Side-chain swaps in a nanobody against a Psychrobacter OmpA family protein

Target, an OmpA family protein from unclassified Psychrobacter (possibly one domain of it): MIKLNPCCQIRRYYNLGDKPVTITGHTDNVGNPTANLALSNDRAEAVKQYLIGRNIDATRLSTTGKGDADPIASNDNEEGRTRNRRIEFTLEE

Starting nanobody, numbered sequentially along the chain: QVQLQESGGGLVQAGGSLRLSCAASGNTFGIDLMGWYRQAPGKERELVAGITSSGRRIYADSVKGRFTISRDNAKNTVYLQMNSLKPEDTAVYYCAVEKLDLFGSFNAKRYWGQGTQVTVSS

A model of the two together, with the target as the first chain:
């Protein structure tokens, strides 16, 4: 394998011109809510810094964290917990 | 894959101290959290302490002021200094890391160490 494996989500955001993007961090429910909120914020910020290093304009990017408040799968098994430990990208109007 | 090597557990009297270490090796790109969980007999595994790549430290309320987490990013190693140990701290302590997939799903996969026993006698 000789190519970088580019993320479809990254390419989608790169191709949207100058539109603002919110990066939202999420965790599973392991640990306590305050710790999970802090982790989710740091996770979103790490992704922002990664995108800046790939030449995305920093002024387009905002970060927020939701901790464990917004699950999309069951937290009762590792598959669902992995789906909840995620980053979401949202376009601003 | 990430491999985790733990050390530093053992038997100690109440009021004593232990220092746990865990080194991560292998494919470590994208690790955004390193930390320690513990599991006492008959209880669920709980987060004890975590440290993010930016250095933010997170502690369970039951250990604040007694335990200190630290990280050496050059060595991909996390440490847990445990002071003023109590019998209720007796558990198997697991090193854990979460590795964010920056090239794909943007999900974080969690990897576990083998666990190290900490026993605090009265």
């Amino acid at each position: 394998m000789i190519k970088l494996n580019p993320c479809c989500q990254i390419r989608r955001y790169y191709n949207l011109g100058d539109k603002p993007v919110t990066i939202t961090g999420h965790t599973d429910n392991v640990g306590n809510p305050t710790a999970n909120l802090a982790l989710s914020n740091d996770r979103a910020e790490a992704v922002k810094q990664y995108l800046i290093g790939r030449n995305i304009d920093a002024t387009r990017l905002s970060t927020t964290g939701k901790g464990d408040a917004d699950p999309i799968a069951s937290n009762d098994n590792e598959e669902g917990r992995t789906r909840n430990r995620r980053i979401e990208f949202t376009l601003e109007e | 894959q990430v491999q985790l090597q733990e050390s530093g557990g053992g038997l100690v009297q109440a009021g004593g101290s232990l220092r746990l270490s865990c080194a991560a090796s292998g494919n470590t790109f994208g690790i955004d959290l390193m930390g320690w969980y513990r599991q006492a007999p008959g209880k669920e595994r709980e987060l004890v302490a975590g440290i993010t790549s930016s250095g933010r430290r997170i502690y369970a309320d039951s250990v604040k002021g007694r335990f200190t987490i630290s990280r050496d990013n050059a060595k991909n190693t996390v440490y847990l200094q445990m002071n003023s140990l109590k019998p209720e701290d007796t558990a198997v302590y697991y090193c854990a890391v979460e590795k964010l997939d920056l090239f794909g799903s943007f999900n974080a996969k969690r990897y576990w160490g083998q666990g190290t026993q900490v026993t605090v006698s009265s």

Every structure and binding verdict here comes from computational prediction, not from measurement.

1. K109Y replaces a CDR3 lysine that only grazes target Arg85. Taken on its own, the swap is predicted to favor binding, and this mutant becomes the template, the best design so far. Tyr109 rests against target Thr82. The ring probably adds buried surface while removing a positive charge near an arginine.

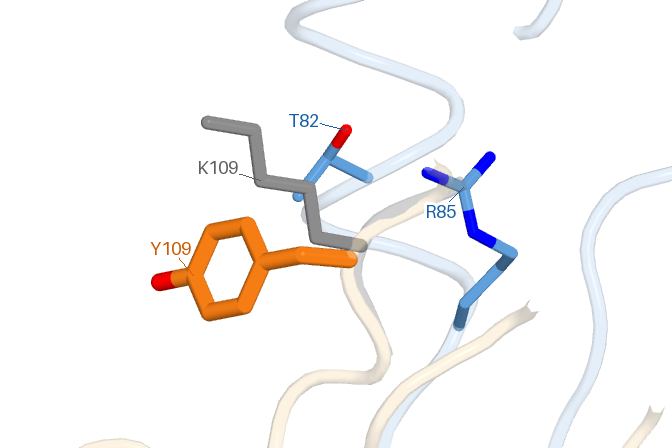
K109Y beside target Thr82 and Arg85, with the old side chain gray, the new one orange and target residues blue. Only one of the repeated predictions is pictured each time, with dashes for its possible hydrogen bonds; a bond that most other predictions lack is treated as absent in the text.

2. D32N/N107A/R110H alters CDR1 Asp32, salt-bridged to target Arg43; CDR3 Asn107, hydrogen-bonded to the target backbone at Thr82, Arg83 and Arg85; and CDR3 Arg110, paired with target Asp28. Set against the template, the mutant shows far inferior predicted binding and is dropped. No reliable binding mode emerges, plausibly because charge pairs and hydrogen bonds go together.

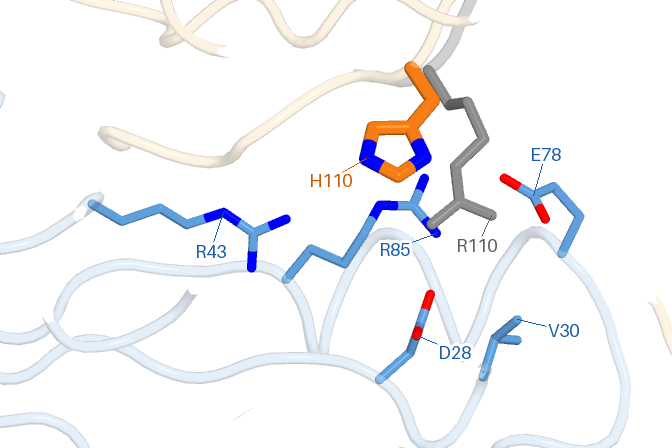
R110H with target Asp28, Arg43 and Arg85.

3. I58F/F103W/R110W changes CDR2 Ile58, which lies against target Ala35, CDR3 Phe103, which skims target Tyr50, and Arg110, the partner of target Asp28. The predicted verdict is strongly unfavorable, and the template stays. The nanobody's placement becomes uncertain. Tryptophan cannot replace the salt bridge, though added bulk at any of these sites could also matter.

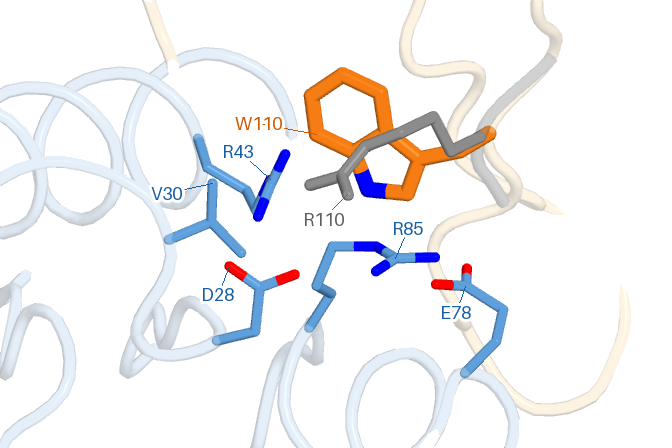
R110W laid onto the template's pose, near target Asp28 and Arg85.

4. R56N/G104Y/S105V replaces CDR2 Arg56, which leans on target Ala38 and pairs with Asp42 in the same helix, and CDR3 Gly104 and Ser105, both slightly touching target Pro6. If these swaps go ahead, the template is expected to remain the better binder. Asn56 only hydrogen-bonds to Asp42, binder Thr52 loses its packing there, and Tyr104 and Val105 add little. The forfeited salt bridge is a likely cost.

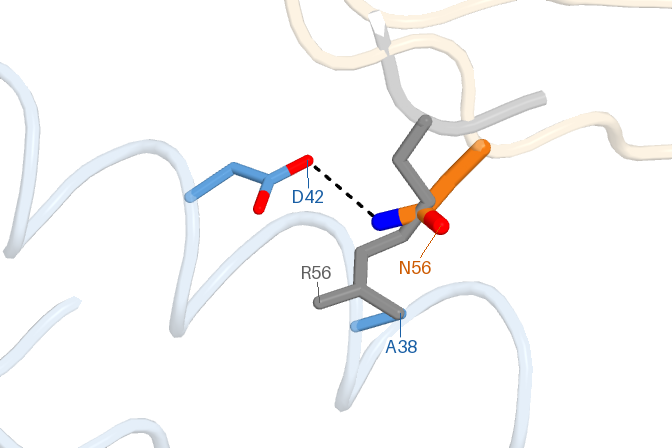
R56N with target Ala38 and Asp42.

5. L102N/F106H/N107S acts on CDR3. Leu102 contacts target Tyr50, Phe106 nestles among target Ile10, Ile87 and Phe89, and Asn107 bonds to the target backbone. Together, the swaps are predicted to disfavor binding heavily and are discarded. The model finds no dependable pose. Histidine probably suits the hydrophobic patch poorly, and serine may be too short for the asparagine's bonds.

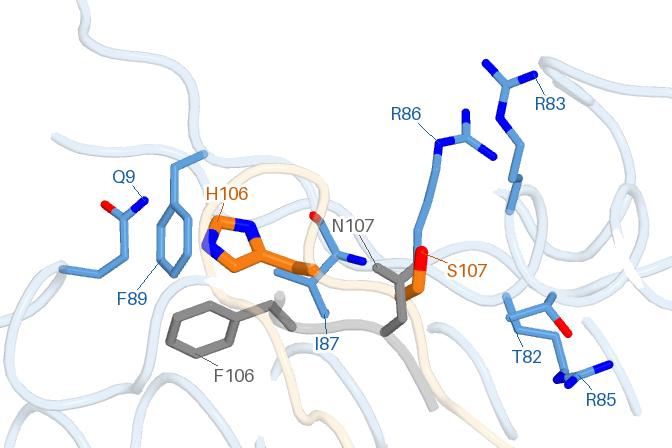
F106H/N107S with target Thr82, Arg85, Ile87 and Phe89.

6. D32E lengthens the acid paired with target Arg43 by one methylene. Compared with the template, the mutant's predicted binding is inferior, so aspartate stays. Glu32 loses the bridge and merely brushes target Asp42 and Ala46, while framework Tyr37 leaves target Val30. Since the charge is unchanged, reach and geometry seem to matter here.

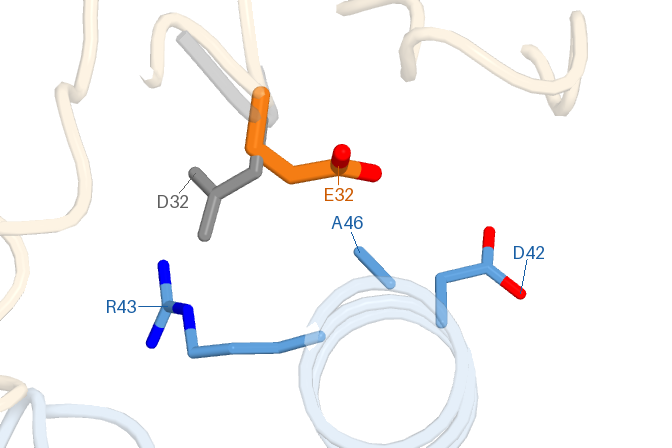
D32E with target Asp42, Arg43 and Ala46.

7. D32W/A108W/R110A replaces the partners of target Arg43 and Asp28, along with CDR3 Ala108, whose backbone bonds to target Arg85. The computed verdict is very unfavorable, and nothing is kept. No trustworthy complex forms. Losing the salt bridges could explain this, so the result says little about a ring at 108.

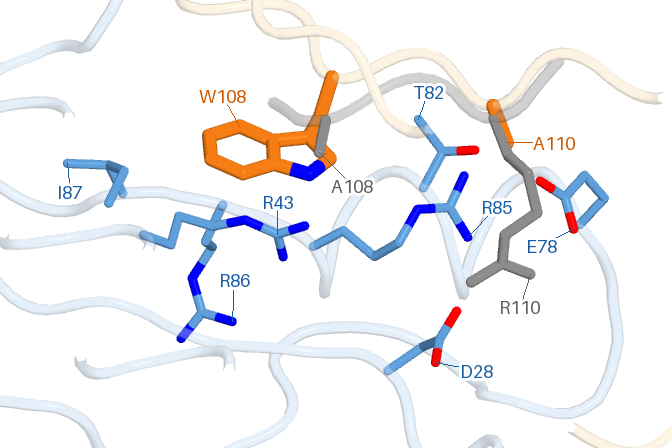
A108W/R110A laid onto the template's pose, near target Asp28, Arg43, Arg85 and Ile87.

8. I58T/L102R/A108Y changes Ile58 on target Ala35, Leu102 on target Tyr50 and Ala108 beside target Arg85. With these swaps, the template is predicted to be outperformed, and the mutant takes its place. Tyr108 keeps the backbone bonds and spreads against target Arg43, Arg85 and Ile87. Arg102 still lies along Tyr50, which binder Phe106 now also reaches. Thr58 makes only faint contact, and binder Leu33 and Thr52 lose packing. The tyrosine plausibly fills space that alanine leaves empty, although its share is not isolated.

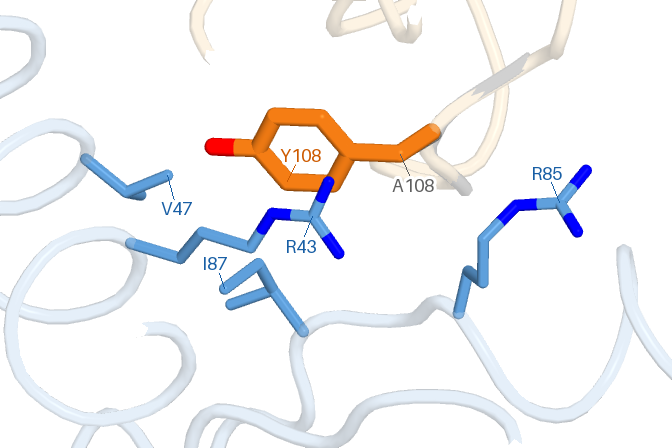
A108Y with target Arg43, Val47, Arg85 and Ile87.

9. T52N replaces a CDR2 threonine that now just grazes target Leu39. By itself, the swap is predicted to disfavor binding sharply, so threonine remains. Asn52 hardly meets target Asp42. Elsewhere, binder Asp32 loses its bridge to target Arg43, binder Phe29 leaves target Tyr50, and binder Arg110 approaches the like-charged Arg43. A marginal contact residue may thus help set how the whole nanobody sits.

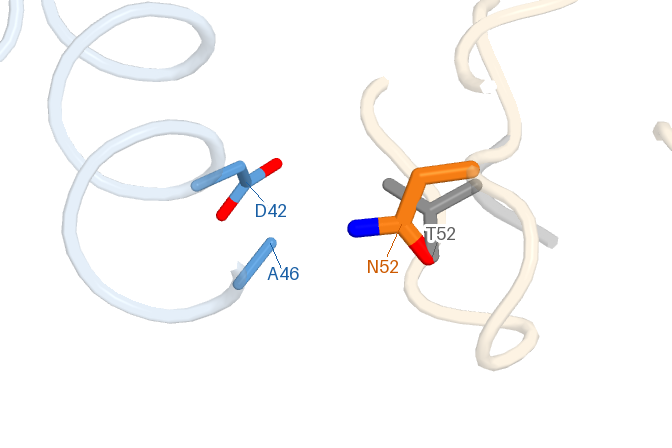
T52N near target Asp42 and Ala46, with the old binder laid onto the new pose.

10. T58D/F106I/Y108N changes Thr58, lightly touching target Asn32 and Ala35; Phe106, now surrounded by target Pro6, Ile10, Val47, Tyr50, Ile87 and Phe89; and Tyr108, lying on target Arg43, Arg85 and Ile87. Against the template, predicted binding is much inferior, and the mutant is set aside. Asp58 gains a hydrogen bond to the Asn32 backbone, but Ile106 packs only against target Asn5 and Pro6, and Asn108 only against Arg43. The backbone bonds at 106 and 108 survive, suggesting that they cannot compensate for lost ring packing.

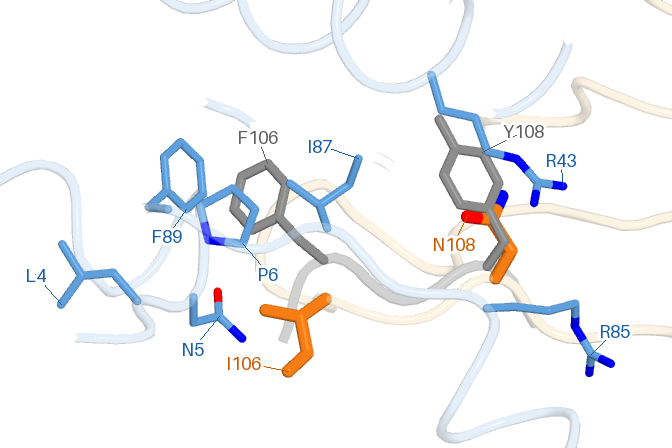
F106I/Y108N with target Pro6, Arg43, Ile87 and Phe89.

11. T58L/G104P/Y108P replaces Thr58 and Gly104, both in slight contact with the target, and Tyr108, backbone-bonded to target Arg85. The predicted verdict is decidedly unfavorable, leaving the template unchanged. Leu58 remains peripheral and Pro104 has no lasting contact. Pro108 touches the target but loses the Arg85 bonds, and binder Phe106 loses its backbone bond to target Ile87. Proline lacks an amide hydrogen, so at 108 it probably disrupts this backbone pairing.

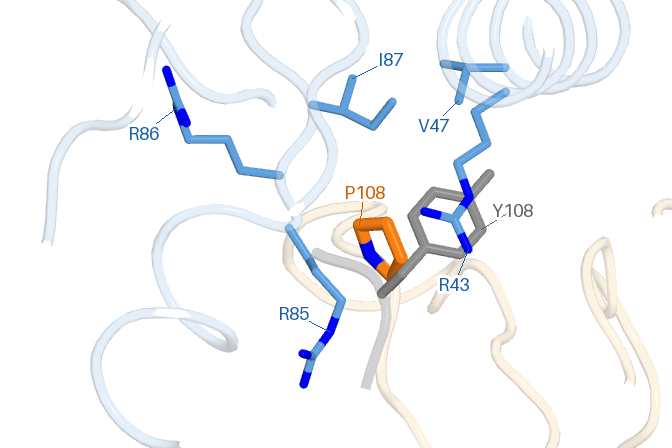
Y108P with target Arg43, Arg85, Arg86 and Ile87.

12. T58F/F103L/Y108Q alters the peripheral Thr58, Phe103, which has no persistent target contact, and Tyr108 on the target's arginines. If it goes ahead, the template is expected to bind far better, so the template stands. The mutant cannot be docked with confidence. Glutamine may be a poor substitute for the flat ring, though the other swaps could contribute.

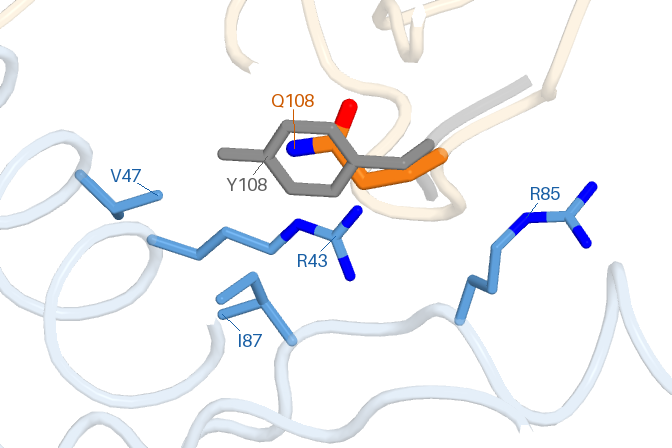
Y108Q with target Arg43, Val47, Arg85 and Ile87.

13. D32N/L33Y/E98I changes Asp32 and CDR3 Glu98, both salt-bridged to target Arg43, and Leu33, which skims target Leu39 and Arg43. Jointly, the swaps are predicted to disfavor binding severely and are not retained. The pose is unresolved, most likely because Arg43 loses its acidic partners in the binder.

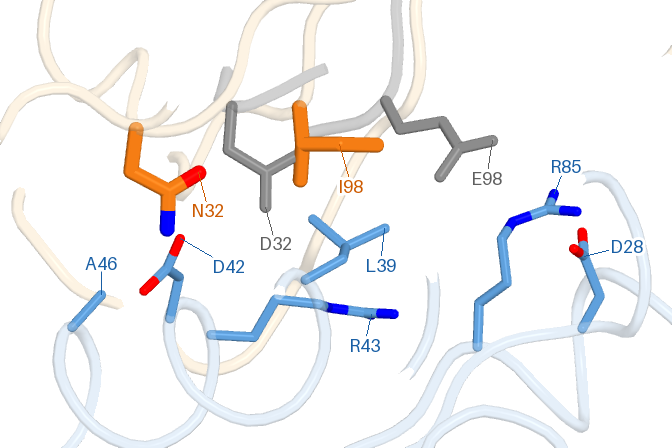
D32N/E98I with target Asp28, Asp42 and Arg43.

14. R56D/F106Y/Y108H replaces the partner of target Asp42, the ring in the hydrophobic patch and the ring on target Arg43 and Arg85. Beside the template, the mutant has far inferior computed binding and is dropped. No credible arrangement appears. Asp56 would face another acid, and Tyr106 would bring a hydroxyl into largely nonpolar surroundings; either could be costly.

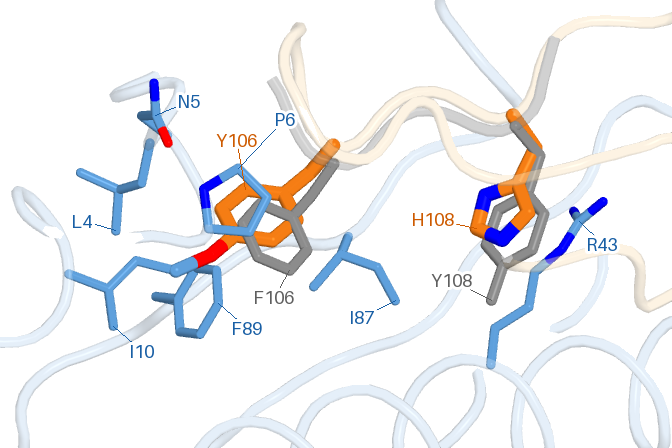
F106Y/Y108H with target Ile10, Arg43, Ile87 and Phe89.

15. E98D/D101S/G104P changes Glu98, paired with target Arg43 but close to the like-charged target Asp28; Asp101, without steady contact; and Gly104, grazing target Pro6. The predicted verdict is favorable, and the mutant becomes the template. Asp98 keeps the bridge without crowding Asp28, while Ser101 stays clear of the target. The Pro104 backbone bonds to that of target Cys7, and binder Arg102 gains a hydrogen bond to target Tyr50. Reduced repulsion and a stiffer loop may both help, though Pro104 forms no such bond in mutant 11, so context seems important.

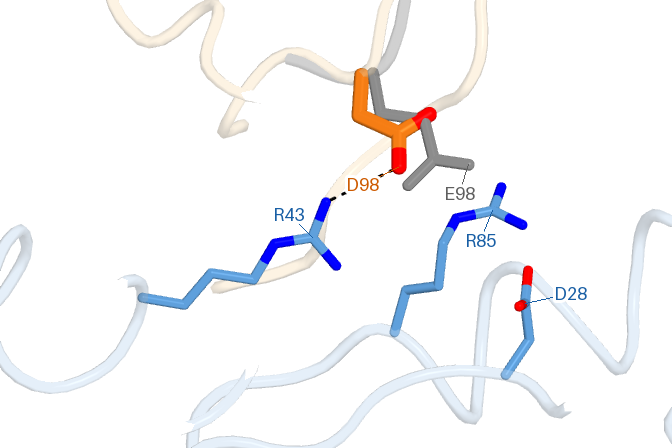
E98D with target Asp28, Arg43 and Arg85.

16. D32R/R102A/F106Y replaces Asp32 on target Arg43, Arg102 on target Tyr50 and Phe106 in the hydrophobic patch. With these swaps, the template is predicted to remain much the better binder and is kept. The model settles on no firm pose. Arg32 would turn attraction into repulsion, Ala102 is probably too short for Tyr50, and Tyr106 again adds a hydroxyl.

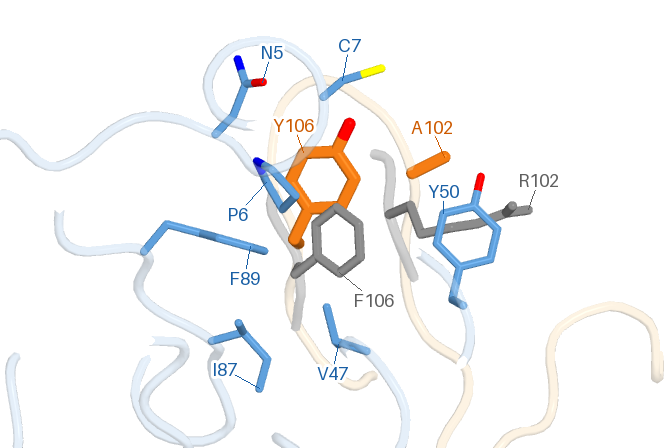
F106Y/R102A with target Val47, Tyr50, Ile87 and Phe89.

17. R102Q/F103V/Y108N changes Arg102, bonded to target Tyr50; Phe103, still without steady contact; and Tyr108, resting on target Arg43 and Arg85. Taken together, the swaps are predicted to disfavor binding greatly and are discarded. The complex is too uncertain to read contacts from, but reduced packing at 102 and 108 is a reasonable suspect.

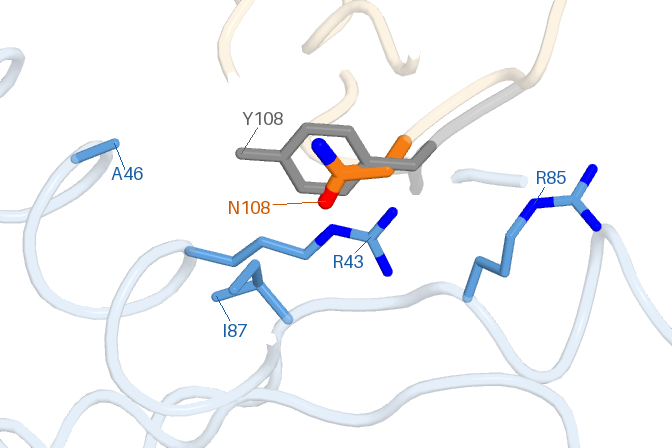
Y108N with target Arg43, Arg85 and Ile87.

Mutant 15 is the best design overall. It carries I58T/E98D/D101S/L102R/G104P/A108Y/K109Y, has a confidently modelled interface and is predicted to bind far better than the starting nanobody.

Final sequence: QVQLQESGGGLVQAGGSLRLSCAASGNTFGIDLMGWYRQAPGKERELVAGITSSGRRTYADSVKGRFTISRDNAKNTVYLQMNSLKPEDTAVYYCAVDKLSRFPSFNYYRYWGQGTQVTVSS

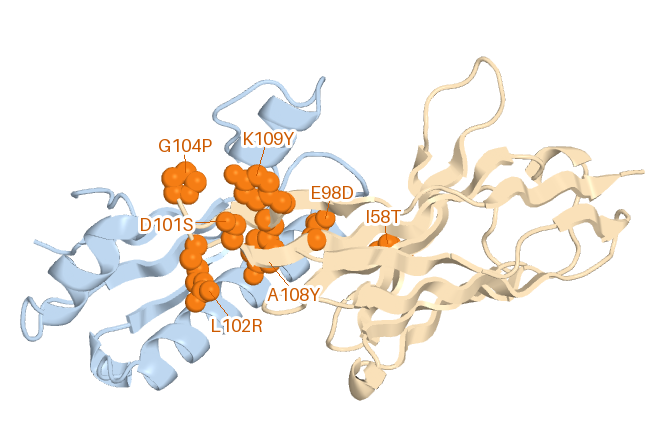
The final complex, with the target pale blue, the binder pale orange and side chains that differ from the start as orange spheres.

For this target, the predictions favor a CDR3 that combines aromatic packing with backbone hydrogen bonds. Binder Phe106 fills the hydrophobic patch around target Ile10, Val47, Ile87 and Phe89, Asn107 bonds to the target backbone, Tyr108 lies against target Arg43 and Arg85, and Tyr109 covers target Thr82. Binder Arg102 and Phe29 meet target Tyr50. Around this core, the predictions favor matched charges: short acids at binder 32 and 98 for target Arg43, and arginines at binder 56 and 110 for target Asp42 and Asp28.

They argue against neutralizing or reversing those charges, lengthening Asp32, putting asparagine at 52, replacing Phe106 with a smaller or more polar residue, and placing proline or a smaller polar side chain at 108. Only K109Y, D32E and T52N are tested alone, so the other preferences are inferred from combined swaps and modelled contacts.